# Mutating a nanobody against a Nocardia DUF1918 protein

The nanobody covered a surface of strands and loops on a DUF1918 domain-containing protein from Nocardia, where small hydrophobic side chains and a histidine lay beside an acidic loop. All structures and binding outcomes described here were computed, not measured.

Target sequence: MPSRRSAKNSLSDSDIRQLAAAVDAGRSPTVWFTADAVGIEEGRSGKVVAVADPGEPDFLHVRPAGSGDTLAFSPTELTLTRPRRNPPRASR

Starting nanobody: QVQLVEYGGGSVQAGGYLRLSCVASGSTSGINIMGWYRQAPGKERELVASIYSSGSTYYADSVKGRFTISRDNAKNTVYLQMNSLKPEDTAVYYCAALSRGEERSIYWGQGTQVTVSS

Computed backbone of the complex, before any changes:
């Protein structure tokens, strides 16, 4: 069976071009962090500050919500798909 | 664990030039991106230019063709040559270093004032 590519809604090339165009227009478009994001919780939002050379691994510069800091991320760590609210969990 | 110190800010007339430098010290082995940000009063800090360990660069559209970022890896130093300065370039300029280690981190310098008068 081929490796199942789970429902990672990470950024496509088209999404990256859309984000770059928005940044060039002076906007800071919203993205969300995927489960692959290192050091940032899945589902947190962020604002794209810059889109650098896609030949670099961490070319998306994003300011996570609640942070004053801009950090660099790979496209697999980000999505344009707003997450749904997580179902309530049993108490641990 | 990383300290960044900026040098070279000051006041110049429009059309002038300045060269900023930023010296990184401490645990610098995990830094893969260094760059310059700026913040004008009442505005959010914005990315101006970045340089990757590979040598690849990024520039904000507002500074393309006027600013040049470069680095000296042996000295852990990054430079910003700012030419054809305009009053809208007036800001505090901050050096930043981004780590891709186990925990993603950004380190900031104290900032250096650049003032461009018309």

Residues are numbered sequentially along each chain, without an antibody scheme. Initially, the binder's CDR2 loop covered target Ala50, Ala52, Glu56 and His61, its CDR3 reached Asp58, Leu71, Phe73 and Glu77, and its framework met Arg63 and Thr70. Each variant was compared with its parent sequence, the best design up to that point.

## 1. Tyr58 to Ile

In the predictions, Tyr58 to Ile behaved as a greatly improved binder. In CDR2, Tyr had rested against target Ala50 and Ala52; Ile kept both and added His61, suggesting that a compact aliphatic group fitted this patch better. Elsewhere, binder Arg100 gained a salt bridge to target Glu77, while binder Ser56 lost its hydrogen bond to Glu56. The mutation was carried forward.

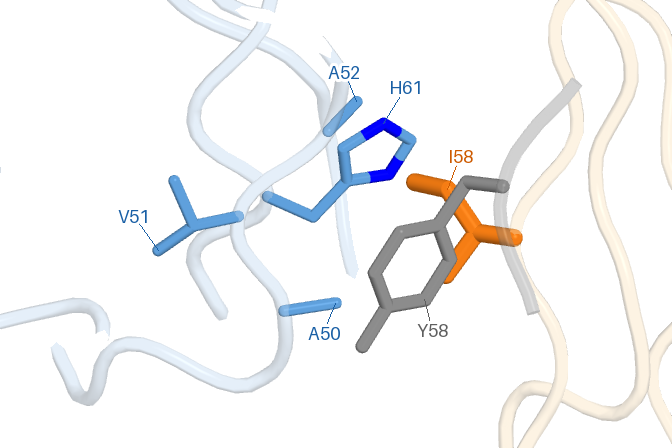
Tyr58 to Ile beside target Ala50, Ala52 and His61, with the old side chain gray, the new one orange and target residues blue. Dashes in these pictures mark polar contacts in a single prediction; the text counts only contacts that most of the models share.

## 2. Ser50 to Glu, Glu103 to Arg, Arg104 to Trp

I'd call Ser50 to Glu, Glu103 to Arg and Arg104 to Trp a heavy loser for predicted binding. Binder Arg104 had hydrogen-bonded to the backbone of target Val38 and Ala72, leaned on Phe73 and paired with Glu77; the other two positions had made only marginal contact. The variant could not be placed reliably. Losing that arginine was a plausible cause, although the mutations were not separated.

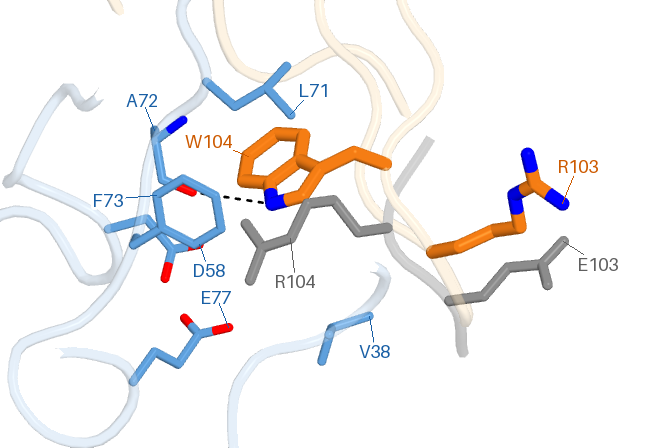
Arg104 to Trp and Glu103 to Arg near target Val38, Ala72, Phe73 and Glu77.

## 3. Ile33 to Val

After Ile33 to Val, the binder was predicted to bind far more loosely. This CDR1 residue had only grazed target Asp58 and Ala72, and the shorter Val made no consistent contact. Reach may have mattered, but such faint contacts did not explain so large a loss.

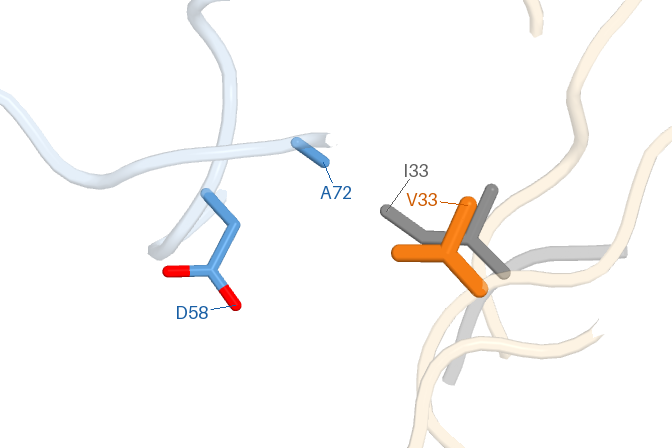
Ile33 to Val near target Asp58 and Ala72.

## 4. Arg104 to Leu

Arg104 to Leu strongly disfavored complex formation in the model. Leu could offer neither a charge for target Glu77 nor side-chain hydrogen bonds to the target backbone, and it found no lasting contact. A new hydrogen bond from binder Arg100 to the backbone of target Ala72 did not compensate. This single mutation isolated the importance of Arg104.

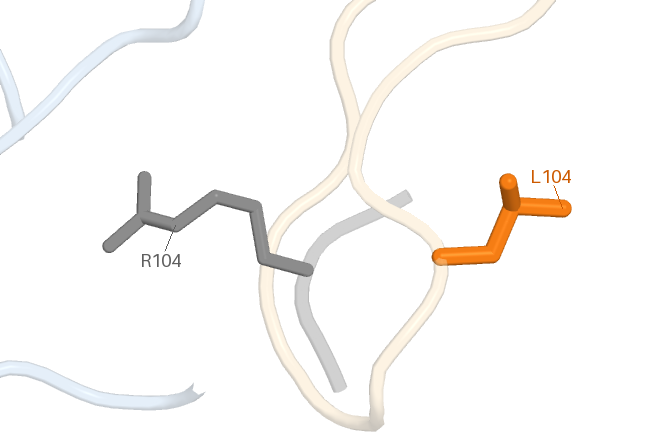
Arg104 to Leu, with the parent overlaid on the variant's pose.

## 5. Tyr52 to Gln

Introduced into the parent sequence, Tyr52 to Gln produced a large loss in predicted binding. The CDR2 tyrosine had packed against target Ala52, Glu56 and Asp58 while hydrogen-bonding to His61 and the Asp58 backbone. With Gln, no dependable complex emerged. Gln can form hydrogen bonds, but presumably could not replace a rigid ring that both packed and positioned a hydroxyl.

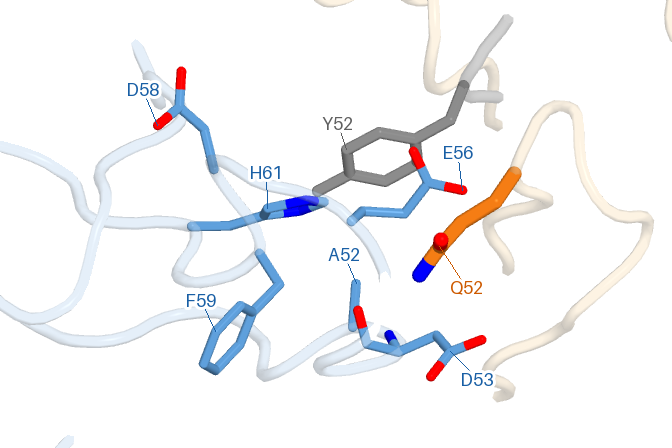
Tyr52 to Gln among target Ala52, Glu56, Asp58 and His61.

## 6. Ile33 to Leu

The Ile33 to Leu variant bound the target better, according to the prediction. Its light contacts shifted from target Asp58 and Ala72 to His61 and Ala72, and binder Arg45 gained a backbone hydrogen bond to target Arg63. Leu branches farther from the backbone than Ile or Val, which may have brought its hydrophobic end toward the histidine. Leu33 entered the parent sequence.

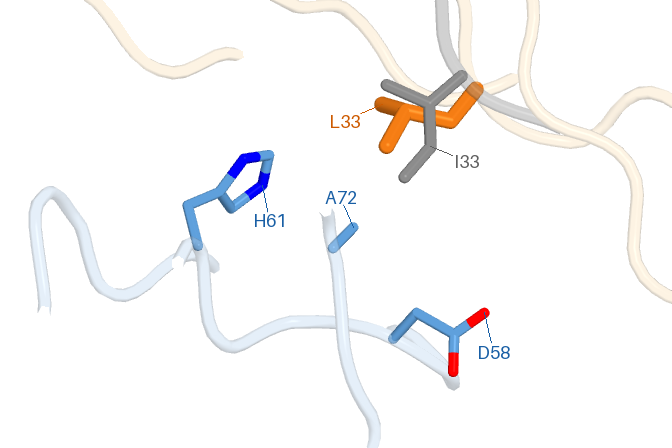
Ile33 to Leu near target Asp58, His61 and Ala72.

## 7. Tyr52 to Asn, Ile58 to Asn, Arg104 to Tyr

The variant combining Tyr52 to Asn, Ile58 to Asn and Arg104 to Tyr behaved as a severely compromised binder in the model, and its placement was uncertain. It removed two side chains that had packed around target Ala52, along with the Arg104 salt bridge to target Glu77. Any of these losses could have contributed.

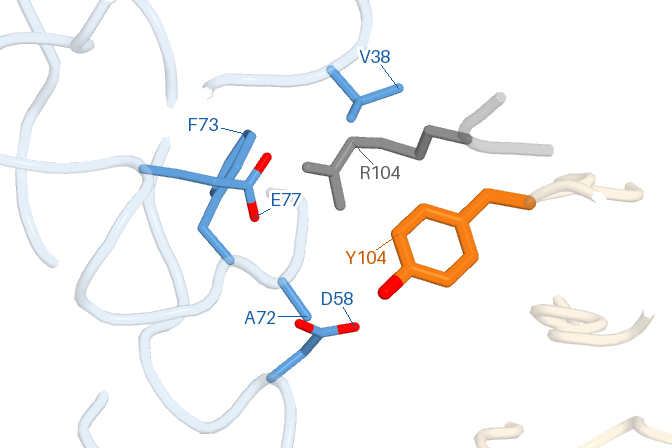
Arg104 to Tyr, overlaid on the parent's pose, near target Val38, Phe73 and Glu77.

## 8. Ser50 to Thr, Tyr52 to Thr, Ser54 to Lys

I'd call Ser50 to Thr, Tyr52 to Thr and Ser54 to Lys a loser by a wide margin for computed binding. These CDR2 positions had faced target His61 and Glu56, but the variant had no trustworthy pose. Thr is much too short to span the tyrosine's contacts, making position 52 a reasonable but unproven suspect.

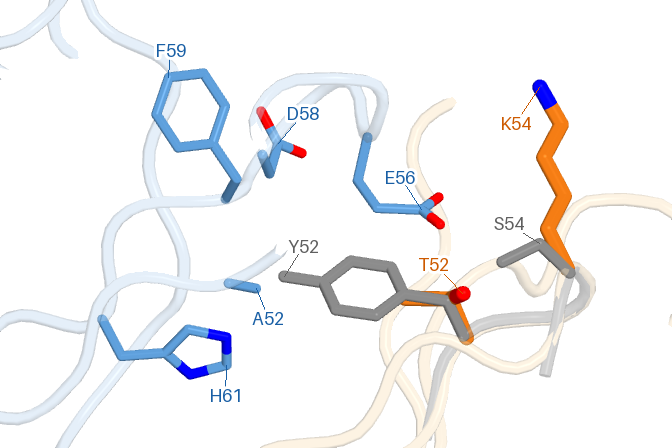
Tyr52 to Thr and Ser54 to Lys, overlaid on the parent's pose, near target Glu56, Asp58 and His61.

## 9. Asn32 to Ser, Ser54 to Glu, Ser56 to Val

After Asn32 to Ser, Ser54 to Glu and Ser56 to Val, the binder was expected to bind much more loosely. It adopted a different pose: positions 54 and 56 left target Glu56, with Val56 settling against target Asp69 and Leu71 and Glu54 brushing Leu71. Position 32 lost its faint contacts. Repulsion between binder Glu54 and target Glu56 may have encouraged the move.

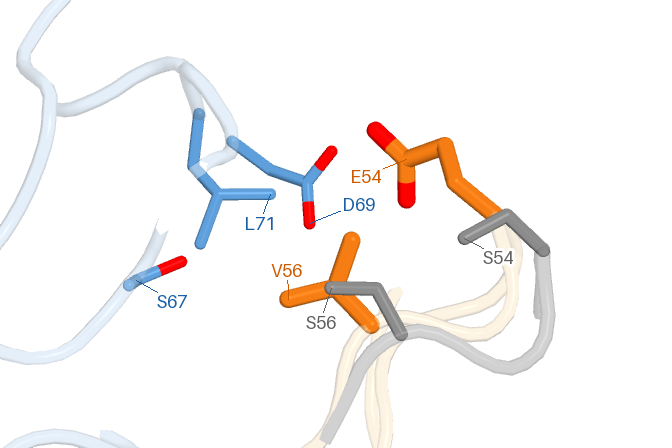
Ser56 to Val and Ser54 to Glu near target Ser67, Asp69 and Leu71, with the parent overlaid on the variant's pose.

## 10. Ser50 to Asn, Ser56 to Asn, Ile58 to Val

Together, Ser50 to Asn, Ser56 to Asn and Ile58 to Val favored complex formation in the prediction. Binder Asn50 packed against and hydrogen-bonded to target His61, which Ser had scarcely reached. Binder Asn56 added a hydrogen bond to target Glu56, and Val58 preserved the contacts of Ile. The longer amides probably helped, though no mutation could be credited alone. All three were carried forward.

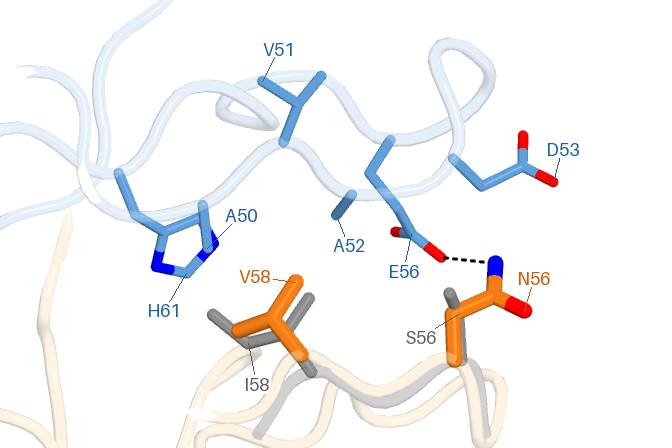
Ile58 to Val and Ser56 to Asn beside target Ala50, Ala52, Glu56 and His61.

## 11. Glu102 to Met

Introduced into the parent sequence, Glu102 to Met produced no net change in predicted binding. Both side chains merely skimmed target Val38, suggesting that charge mattered little at this CDR3 position. Binder Leu98 lost its packing against target Leu71 without evident cost. The parent sequence kept Glu102.

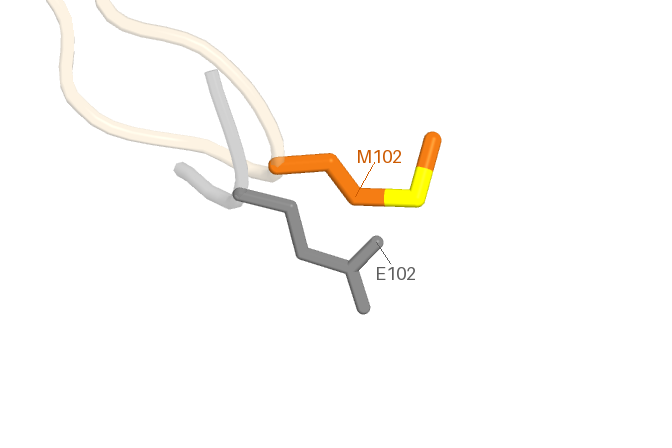
Glu102 to Met in the binder.

## 12. Leu33 to Pro, Tyr52 to Phe, Val58 to Arg

The variant with Leu33 to Pro, Tyr52 to Phe and Val58 to Arg was predicted to bind far worse. All three parent residues had contacted target His61, and no reliable pose remained. Pro restricts the backbone, Phe lacks the tyrosine hydroxyl, and Arg brings bulk and charge to a small hydrophobic patch, so each was a possible liability.

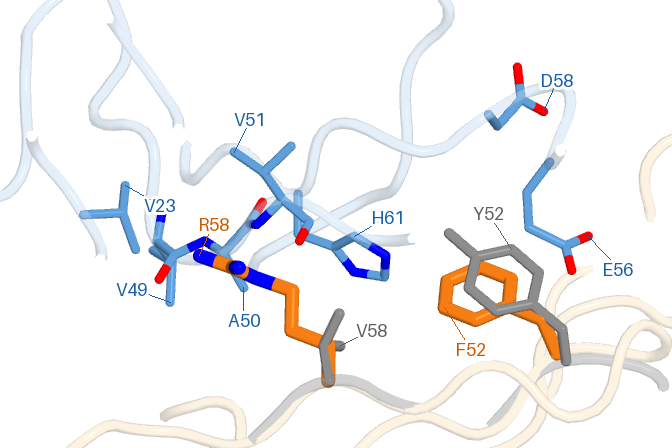
Tyr52 to Phe and Val58 to Arg, overlaid on the parent's pose, near target Ala50, Glu56, Asp58 and His61.

## 13. Ile106 to Thr

Ile106 to Thr behaved as a badly compromised binder in the calculation. This CDR3 position exchanged packing against target Leu71 for a hydrogen bond to the Thr70 backbone. Framework contacts also disappeared: Glu44 packing and the Arg45 backbone hydrogen bond at target Arg63, and Leu47 packing at target Thr70. The new polar bond apparently could not replace the hydrophobic support.

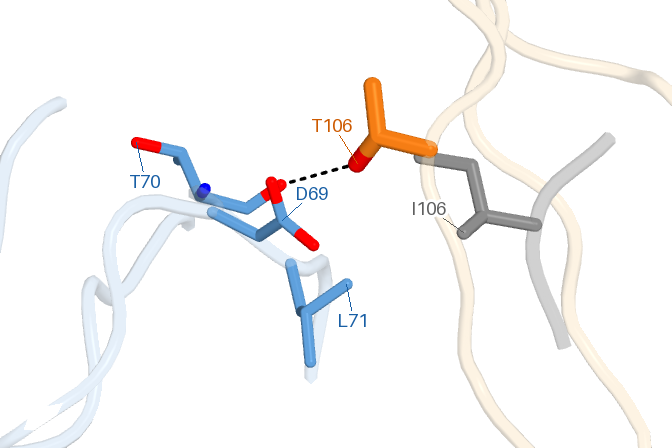
Ile106 to Thr beside target Asp69, Thr70 and Leu71.

## 14. Leu33 to Gln

I'd call Leu33 to Gln a major loser for predicted binding. Leu had by now packed against target His61, whereas Gln hydrogen-bonded to the Asp58 backbone. Binder Asn32 and Leu47 gained contacts, but Asn50 lost its hydrogen bond to target His61 and Leu98 its packing against target Leu71. Leucine's nonpolar shape may have helped organize the binder around the histidine.

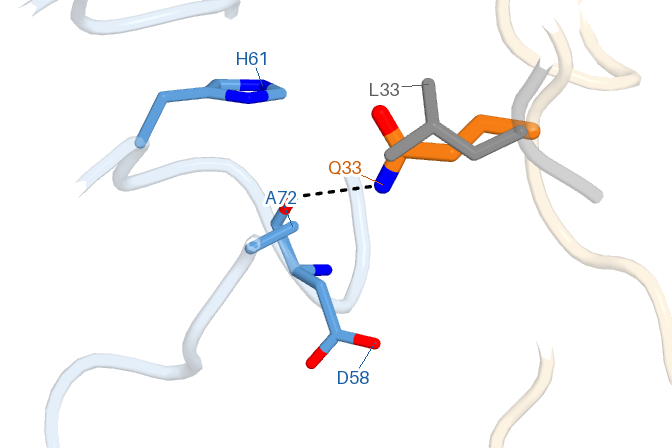
Leu33 to Gln near target Asp58, His61 and Ala72.

## 15. Ser54 to Asn

After Ser54 to Asn, the binder was predicted to hold the target far more loosely. The serine had hydrogen-bonded to target Glu56. Asn could in principle do likewise, but the complex was too uncertain for contacts to explain the loss.

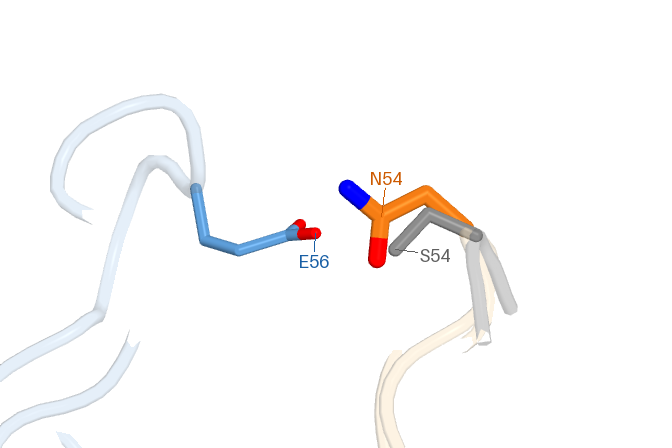
Ser54 to Asn, overlaid on the parent's pose, beside target Glu56.

## 16. Glu103 to Ala

Glu103 to Ala left modelled complex formation essentially unaffected. Either residue made only glancing contact with target Val38, so the carboxylate appeared dispensable, despite lying next to binder Arg104. Packing between binder Leu98 and target Leu71 was again lost. The mutation was not retained.

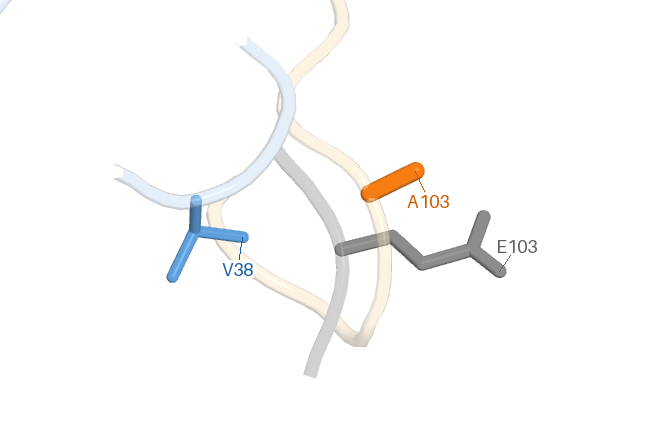
Glu103 to Ala near target Val38.

## 17. Val58 to Tyr

Introduced into the parent sequence, Val58 to Tyr produced a large loss in computed binding. Val had nestled against target Ala50, Ala52 and His61; restoring the original Tyr left the binder without a convincing placement. Like the first variant, this suggested that the patch preferred a compact aliphatic side chain.

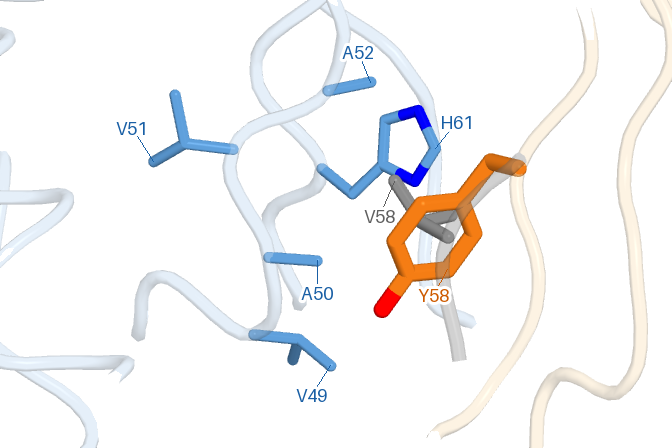
Val58 to Tyr beside target Ala50, Ala52 and His61.

## 18. Ser54 to Lys

The Ser54 to Lys variant was predicted to bind about equally well. Lys gave up the hydrogen bond to target Glu56 and only brushed Gly55 and Glu56, while binder Glu44 and Leu98 lost packing contacts. Positive charge near the acidic loop may have compensated. The result also pointed away from Lys54 as the sole cause of the loss in variant 8. Ser54 stayed in the parent sequence.

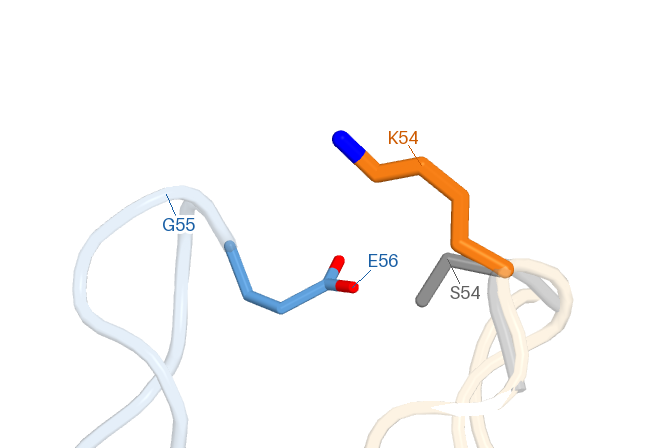
Ser54 to Lys near target Gly55 and Glu56.

## The resulting design and the target's preferences

The best design was variant 10, predicted to bind far better than the starting nanobody and modelled with a confident interface. Relative to the start, it carried Ile33 to Leu, Ser50 to Asn, Ser56 to Asn and Tyr58 to Val.

Final nanobody: QVQLVEYGGGSVQAGGYLRLSCVASGSTSGINLMGWYRQAPGKERELVANIYSSGNTVYADSVKGRFTISRDNAKNTVYLQMNSLKPEDTAVYYCAALSRGEERSIYWGQGTQVTVSS

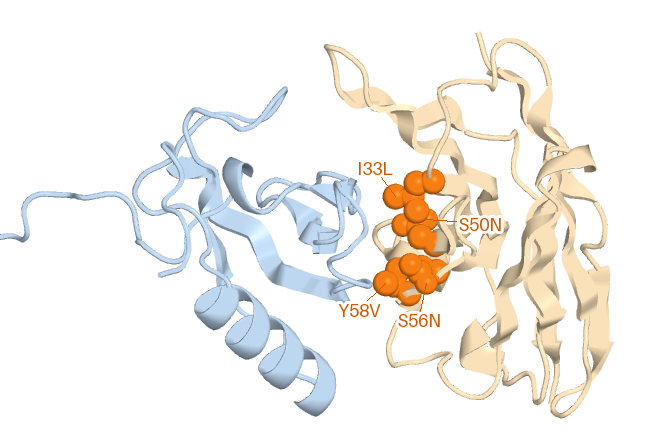
The final complex, with the target pale blue, the binder pale orange and side chains that differ from the start as orange spheres.

The predictions favored a binder that surrounded target His61 with Leu33, Tyr52 and a compact Val or Ile at 58. Asn50 and Asn56, introduced together with Val58, supplied hydrogen bonds to target His61 and Glu56. In CDR3, they favored Arg104 for reaching the target backbone and Glu77, and hydrophobic Ile106 against target Leu71. Binder Arg100 and the framework added salt bridges but were never mutated.

Single mutations argued against Val or Gln at binder position 33, Gln at 52, Asn at 54, Tyr at 58, Leu at 104 and Thr at 106, whereas Lys54, Met102 and Ala103 were tolerated. Overall, the predictions favored adding hydrogen bonds while preserving hydrophobic packing, and disfavored giving up that packing to gain them.